Nanobody variants against a Pseudomonas DUF4279 protein

The target was a DUF4279 domain-containing protein from an unclassified Pseudomonas: MINKKYYIVSAIYAKGDNLNPEEVSSALRLTPTETRSKGALKFLPNGEEIVAPIGLWELREESYSESLDEFIVELIRKYHLIGERKSSLSSVEEFFLDLFISVVSYSDTDTNLVFTLRPDTIVKMNEIGIPIKFTINISADG

The starting nanobody, numbered sequentially rather than by an antibody scheme, was: DVQLQASGGGSVQAGGSLRLSCVASQNVTRFYIMGWYRQVPGSQRERVALITRRRAYYAGSVEGRFTISRDNAKNSIYLQMNNLKPEDSAVYYCRASKRESYWGQGTQVTVSS

All structures and outcomes here were computed, so they describe predicted interface quality and rest on no experiment.

The first variant combined Y57F in CDR2 with S97P and R99W in CDR3, and was far inferior to the starting design by the score. Originally, binder Tyr57 lay against target Tyr64 and Val104, Ser97 against target Phe100, and Arg99 against target Phe96. The variant could not be placed reliably on the target. Proline may have distorted the loop, or tryptophan crowded it, but no swap could be blamed individually. The starting design remained the reference.

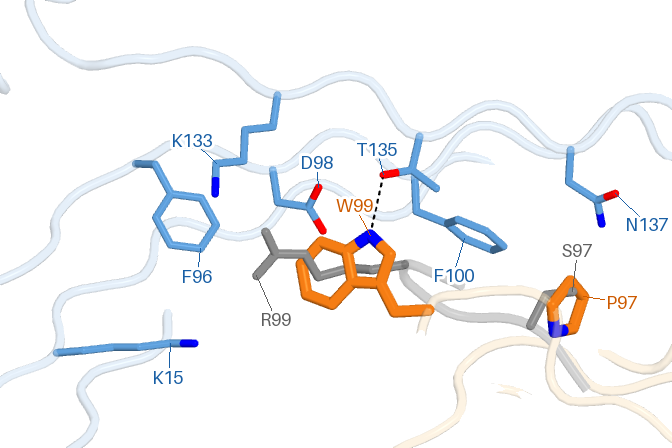
R99W and S97P, with old side chains gray, new ones orange, and target residues including Phe96, Phe100 and Lys133 blue. Here and below, any dashes link polar atoms that lie close in one sampled model; a bond that most other predictions lack is treated as absent in the text.

R30D in CDR1, Y57M and R99S together were superior by the score and became the reference. Arg99 had sat near the target's positive Lys15 and Lys133, whereas Ser99 hydrogen-bonded to that same Lys133. Arg30 had lacked a steady partner, while Asp30 formed a salt bridge with target Arg36, despite lying near target Glu34. Met57 kept the tyrosine's packing partners. Better charge matching was a plausible cause, though the swaps were not separated.

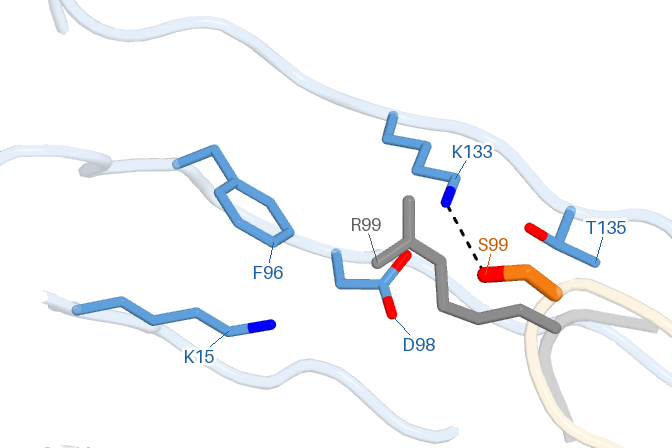
R99S beside target Lys15, Phe96, Asp98 and Lys133.

A variant carrying Y32L in CDR1 with R54W and Y58W in CDR2 proved far inferior by the score. Binder Tyr32 had packed against target Val9, Arg60, Asp98 and Phe100 and hydrogen-bonded to target Tyr13 and Asp98, while binder Arg54 and Tyr58 only grazed the surface. No dependable complex emerged. Losing the well-connected Tyr32 seemed the likeliest cause, although the bulky tryptophans could have contributed.

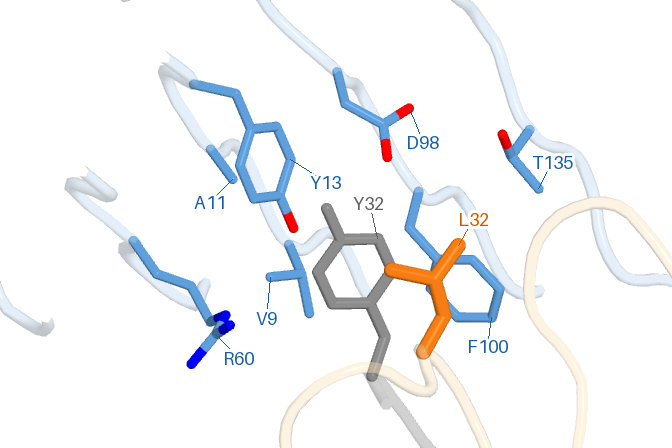
Y32L among target Val9, Tyr13, Arg60, Asp98 and Phe100.

The single CDR2 swap A59F was superior by the score and was carried forward. Ala59 had no steady contact in the reference, but Phe59 reached target Tyr106, in a loop. Packing one aromatic ring against another probably buried surface that a methyl group could not cover. Binder Thr52 and the backbone of binder Arg53 also gained hydrogen bonds to target Glu62.

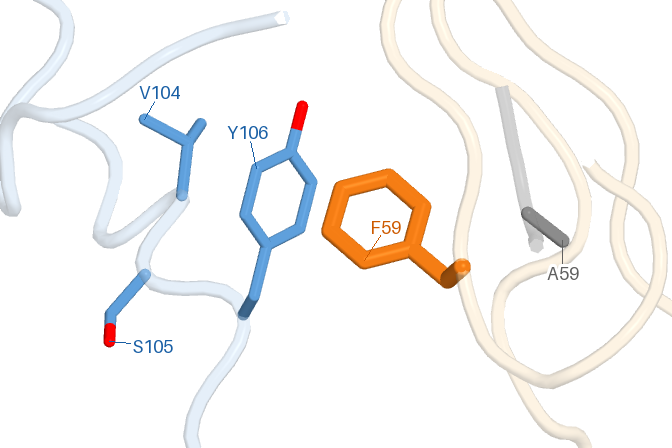
A59F with target Val104, Ser105 and Tyr106.

Combining M57Y with the CDR3 swaps R95Y and S97W gave a result far inferior by the score. In the reference, Met57 touched target Val104, Arg95 hydrogen-bonded to the backbone of target Ile138, and Ser97 rested on target Phe100 while bonding to target Asn137. The variant's placement was too uncertain to assign contacts. Large rings may not have fitted where these polar CDR3 side chains had bonded.

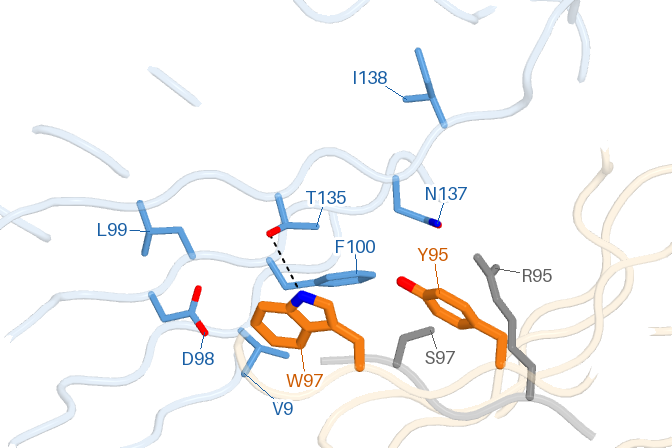
S97W and R95Y near target Phe100, Asn137 and Ile138.

R54K in CDR2 came out about level by the score and was not kept. Arg54 had only brushed target Glu62, whereas Lys54 packed against it, and binder Tyr58 gained a backbone hydrogen bond to target Tyr106. The swap preserved a long, positive side chain, and the added contacts brought no clear benefit.

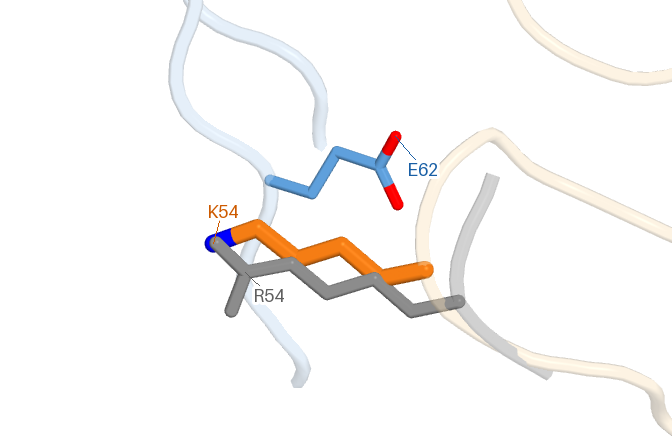
R54K next to target Glu62.

On its own, S97V was inferior by the score. Valine still packed against target Phe100 but had no hydroxyl for the bond to target Asn137. Elsewhere, binder Arg47 lost its bond to the backbone of target Val103, Thr52 its bond to target Tyr64, and Met57 its contact with target Val104. A small polar residue apparently suited this spot, and the branched replacement may have shifted how the nanobody sat.

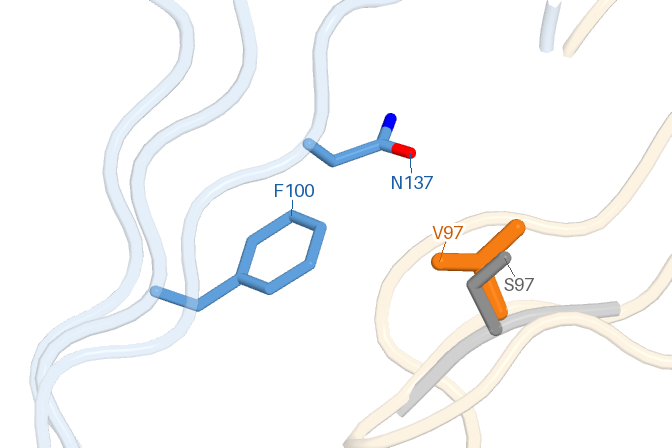
S97V with target Phe100 and Asn137.

By the score, F59H was inferior to the reference. Histidine still lay against target Tyr106, but its smaller, more polar ring may have made a poorer partner. CDR1 contacts changed too: binder Asn27 lost its hydrogen bond to target Lys42 and Thr29 its backbone bond to target Arg60, while binder Asp30 gained a salt bridge to that lysine.

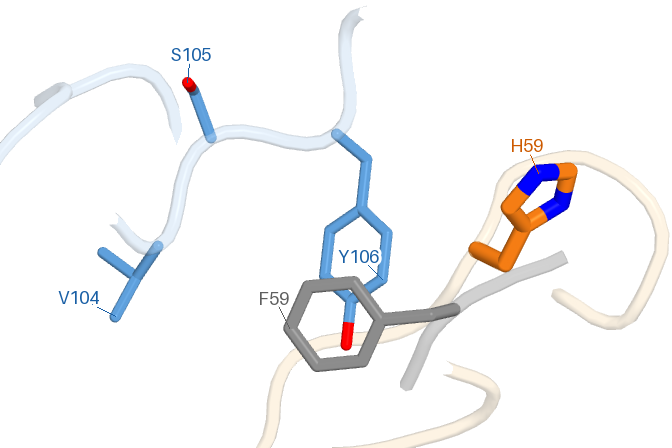
F59H beside target Val104, Ser105 and Tyr106.

The neighboring swap Y58R gave a variant inferior by the score. Tyr58 had scarcely touched target Tyr106, and arginine only skimmed target Asn3 and Tyr106, so local contacts did not explain the result. The CDR1 rearrangement seen with F59H recurred and may have mattered more than a new salt bridge between binder Arg47 and target Asp108.

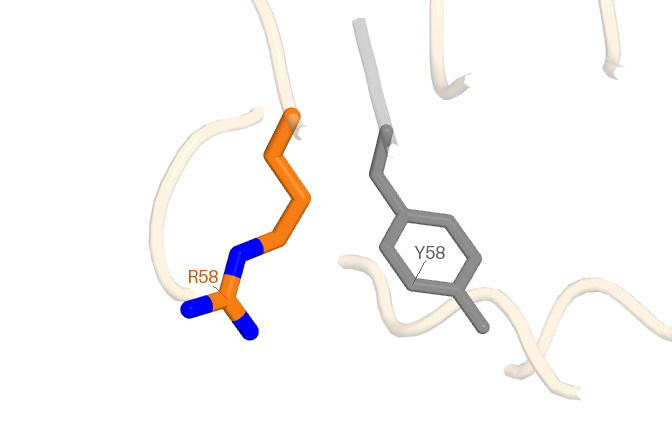
Y58R, with no target residue close enough to be drawn.

With K98A in CDR3, the design was essentially unchanged by the score, and the reference kept its lysine. Lys98 had hydrogen-bonded to target Tyr13, while alanine made only glancing contact with target Phe100 and Thr135. Binder Ser99 gained a bond to target Asp98, and CDR2 lost polar contacts with target Glu58 and Glu62. Either these changes offset each other or the lost contacts mattered little.

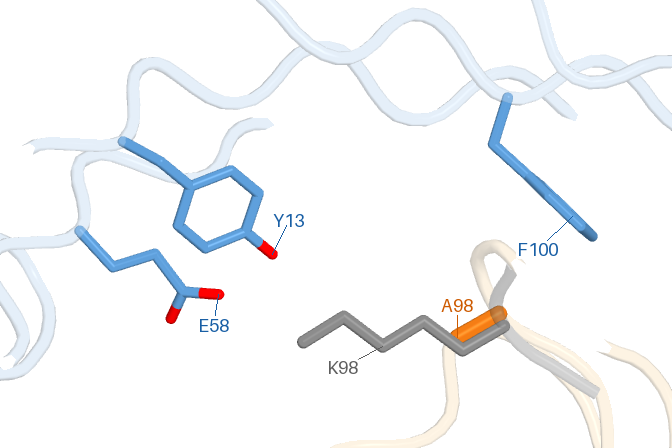
K98A near target Tyr13, Glu58 and Phe100.

Y32T alone was far inferior by the score and left no credible binding arrangement. Threonine retained a hydroxyl but was presumably too short to reach target Tyr13 and Asp98, or to fill the ring's place among target Val9, Arg60 and Phe100. Changing this one binder position was enough to undo the predicted complex.

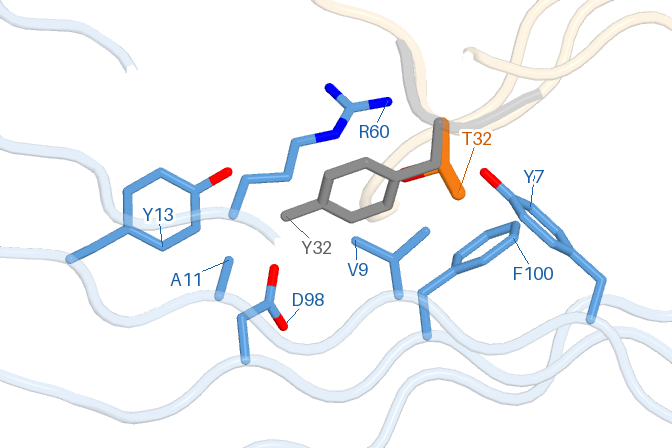
Y32T laid onto the reference pose, with target Val9, Tyr13, Arg60, Asp98 and Phe100.

Y32F, Y58R and F59L were jointly inferior by the score. Phe32 kept the backbone bond to target Tyr7 and the packing against target Val9, Arg60 and Phe100, but lost the hydrogen bonds to target Tyr13 and Asp98. Binder Arg58 stayed peripheral, and Leu59 barely reached target Tyr106. The ring at position 32 seemed sufficient to preserve the arrangement. The hydroxyl's worth remained uncertain, particularly since Y58R had been unfavorable alone.

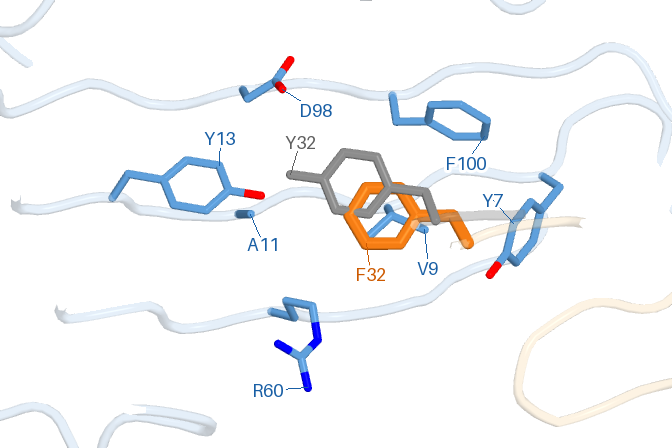
Y32F among target Tyr7, Val9, Tyr13, Arg60, Asp98 and Phe100.

The CDR2 swaps T52H, M57V and Y58F made a variant far inferior by the score. Thr52 had packed against target Tyr7 and hydrogen-bonded to target Glu62 and Tyr64, Met57 had touched target Val104, and Tyr58 had made little contact. No reliable complex was predicted. Histidine may have been too large for the threonine's site, or valine too short to replace methionine.

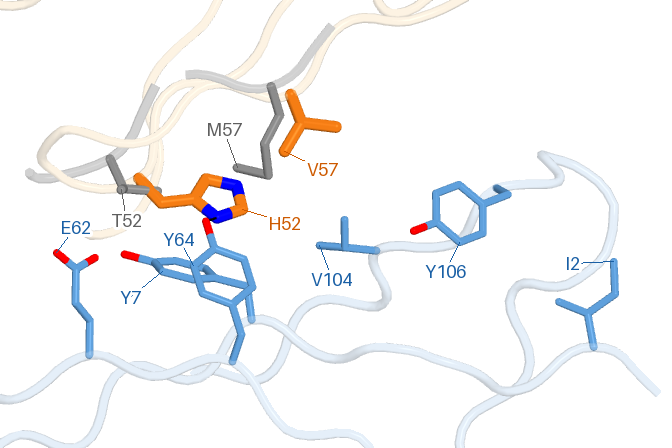
T52H and M57V with target Tyr7, Glu62, Tyr64 and Val104.

Removing a CDR3 hydroxyl through S101A left the design inferior by the score. Ser101 had lightly touched target Asn137, and alanine had no lasting contact. Binder Arg95 meanwhile moved its hydrogen bond from the backbone of target Ile138 to target Asn137. The serine may therefore have helped organize the nearby polar contacts.

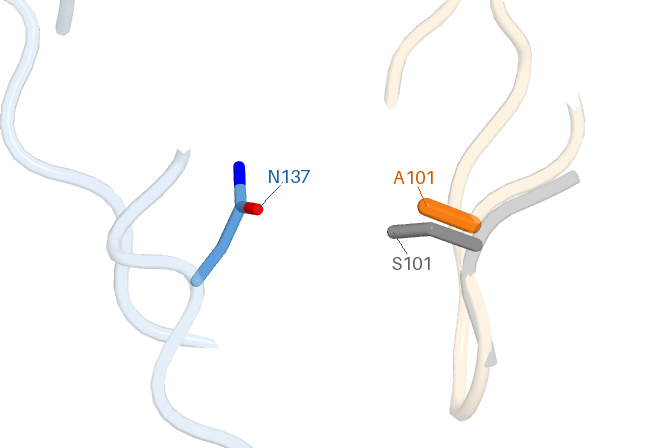
S101A beside target Asn137.

F31E in CDR1 was, by the score, far inferior. Phe31 had bonded to target Arg60 through its backbone, which glutamate could also do in principle, so that contact did not explain why the variant lacked a trustworthy placement. The ring may have supported the loop's shape, or the new charge may have been repelled by target Glu34 and Glu58.

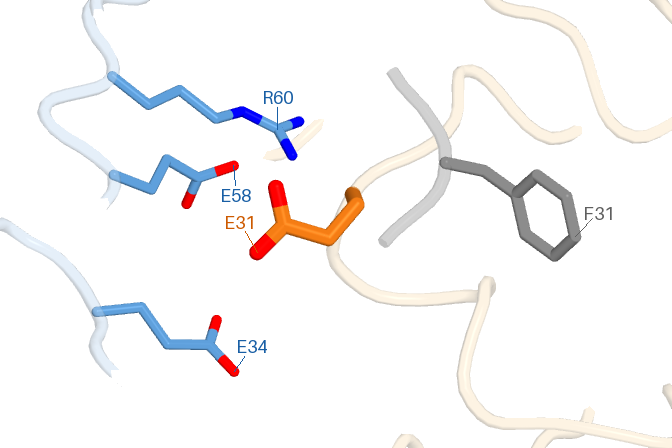
F31E laid onto the reference pose, with target Glu34, Glu58 and Arg60.

The Y32R variant ranked far inferior by the score, with no convincing fit to the target. Arginine might have paired with target Asp98, but it would also have brought a positive charge close to target Arg60 and the nonpolar Val9 and Phe100. Like the leucine and threonine results, this suggested that the site needed an aromatic ring.

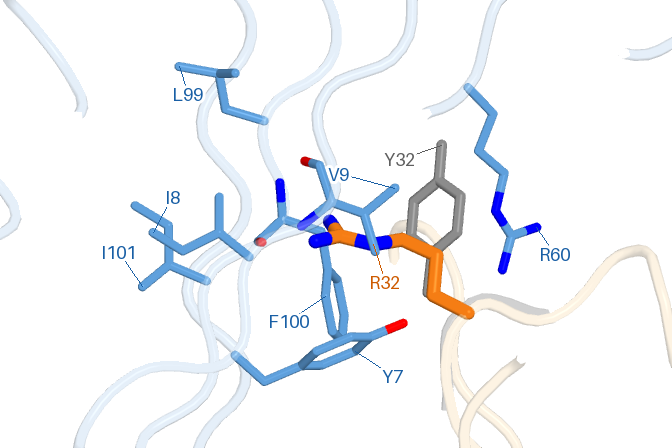
Y32R laid onto the reference pose, with target Tyr7, Val9, Arg60 and Phe100.

Together, Y32L, R53E and F59A were far inferior by the score. In CDR2, Arg53 had formed salt bridges with target Glu34 and Glu58, although it lay near target Arg60, and glutamate would probably be repelled by those acids. The variant also gave up the binder's rings at positions 32 and 59. It could not be positioned with confidence, and the share due to charge reversal was unknown.

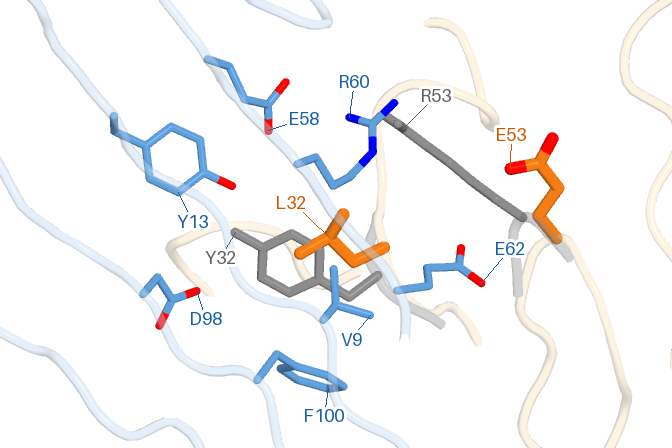
Y32L and R53E near target Tyr13, Glu58, Arg60, Glu62 and Phe100.

I33L in CDR1 proved superior by the score and became the reference. Leucine packed against target Tyr7 and Phe100 just as isoleucine had, while binder Thr52 lost its hydrogen bond to target Tyr64. These contacts did not explain the gain. Moving the side chain's branch farther from the backbone may have eased its fit against the aromatic rings.

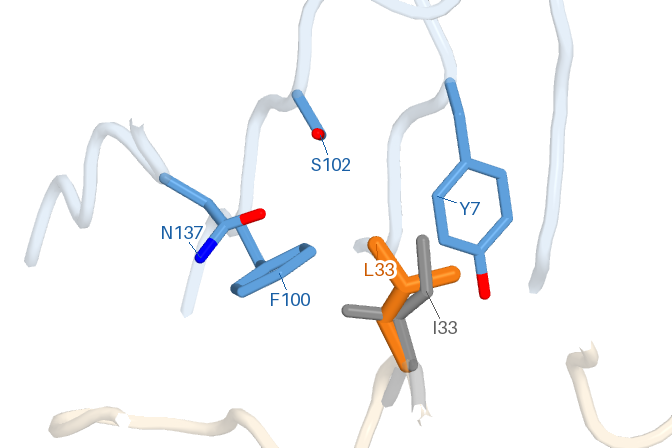
I33L with target Tyr7, Phe100, Ser102 and Asn137.

The best design overall carried R30D, I33L, Y57M, A59F and R99S. It was far superior to the start by the score, and its interface was predicted with confidence. Its sequence was: DVQLQASGGGSVQAGGSLRLSCVASQNVTDFYLMGWYRQVPGSQRERVALITRRRAMYFGSVEGRFTISRDNAKNSIYLQMNNLKPEDSAVYYCRASKSESYWGQGTQVTVSS

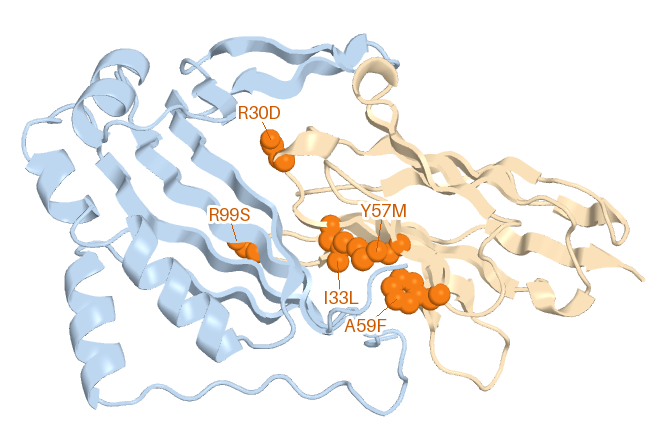
The whole final complex, with the target pale blue, the binder pale orange and the side chains that differ from the start as orange spheres.

Above all, the predictions favored an aromatic ring at binder position 32, packed among target Val9, Arg60 and Phe100, with tyrosine adding hydrogen bonds to target Tyr13 and Asp98. They preferred leucine at 33 against target Tyr7 and Phe100, and phenylalanine at 59 against target Tyr106. In CDR3 they favored small hydroxyl-bearing side chains, with Ser97 and Ser101 both bonding to target Asn137 in the final model.

On the weaker evidence of combined swaps, they also favored matching the target's charges: binder Asp30 by target Arg36, binder Arg53 by target Glu34 and Glu58, and a neutral binder Ser99 by target Lys133. Binder position 54 tolerated lysine, and 98 tolerated alanine. The swaps to avoid, as predicted, were non-aromatic residues at 32, glutamate at 31, arginine at 58, histidine at 59, and loss of the serine at 97 or 101.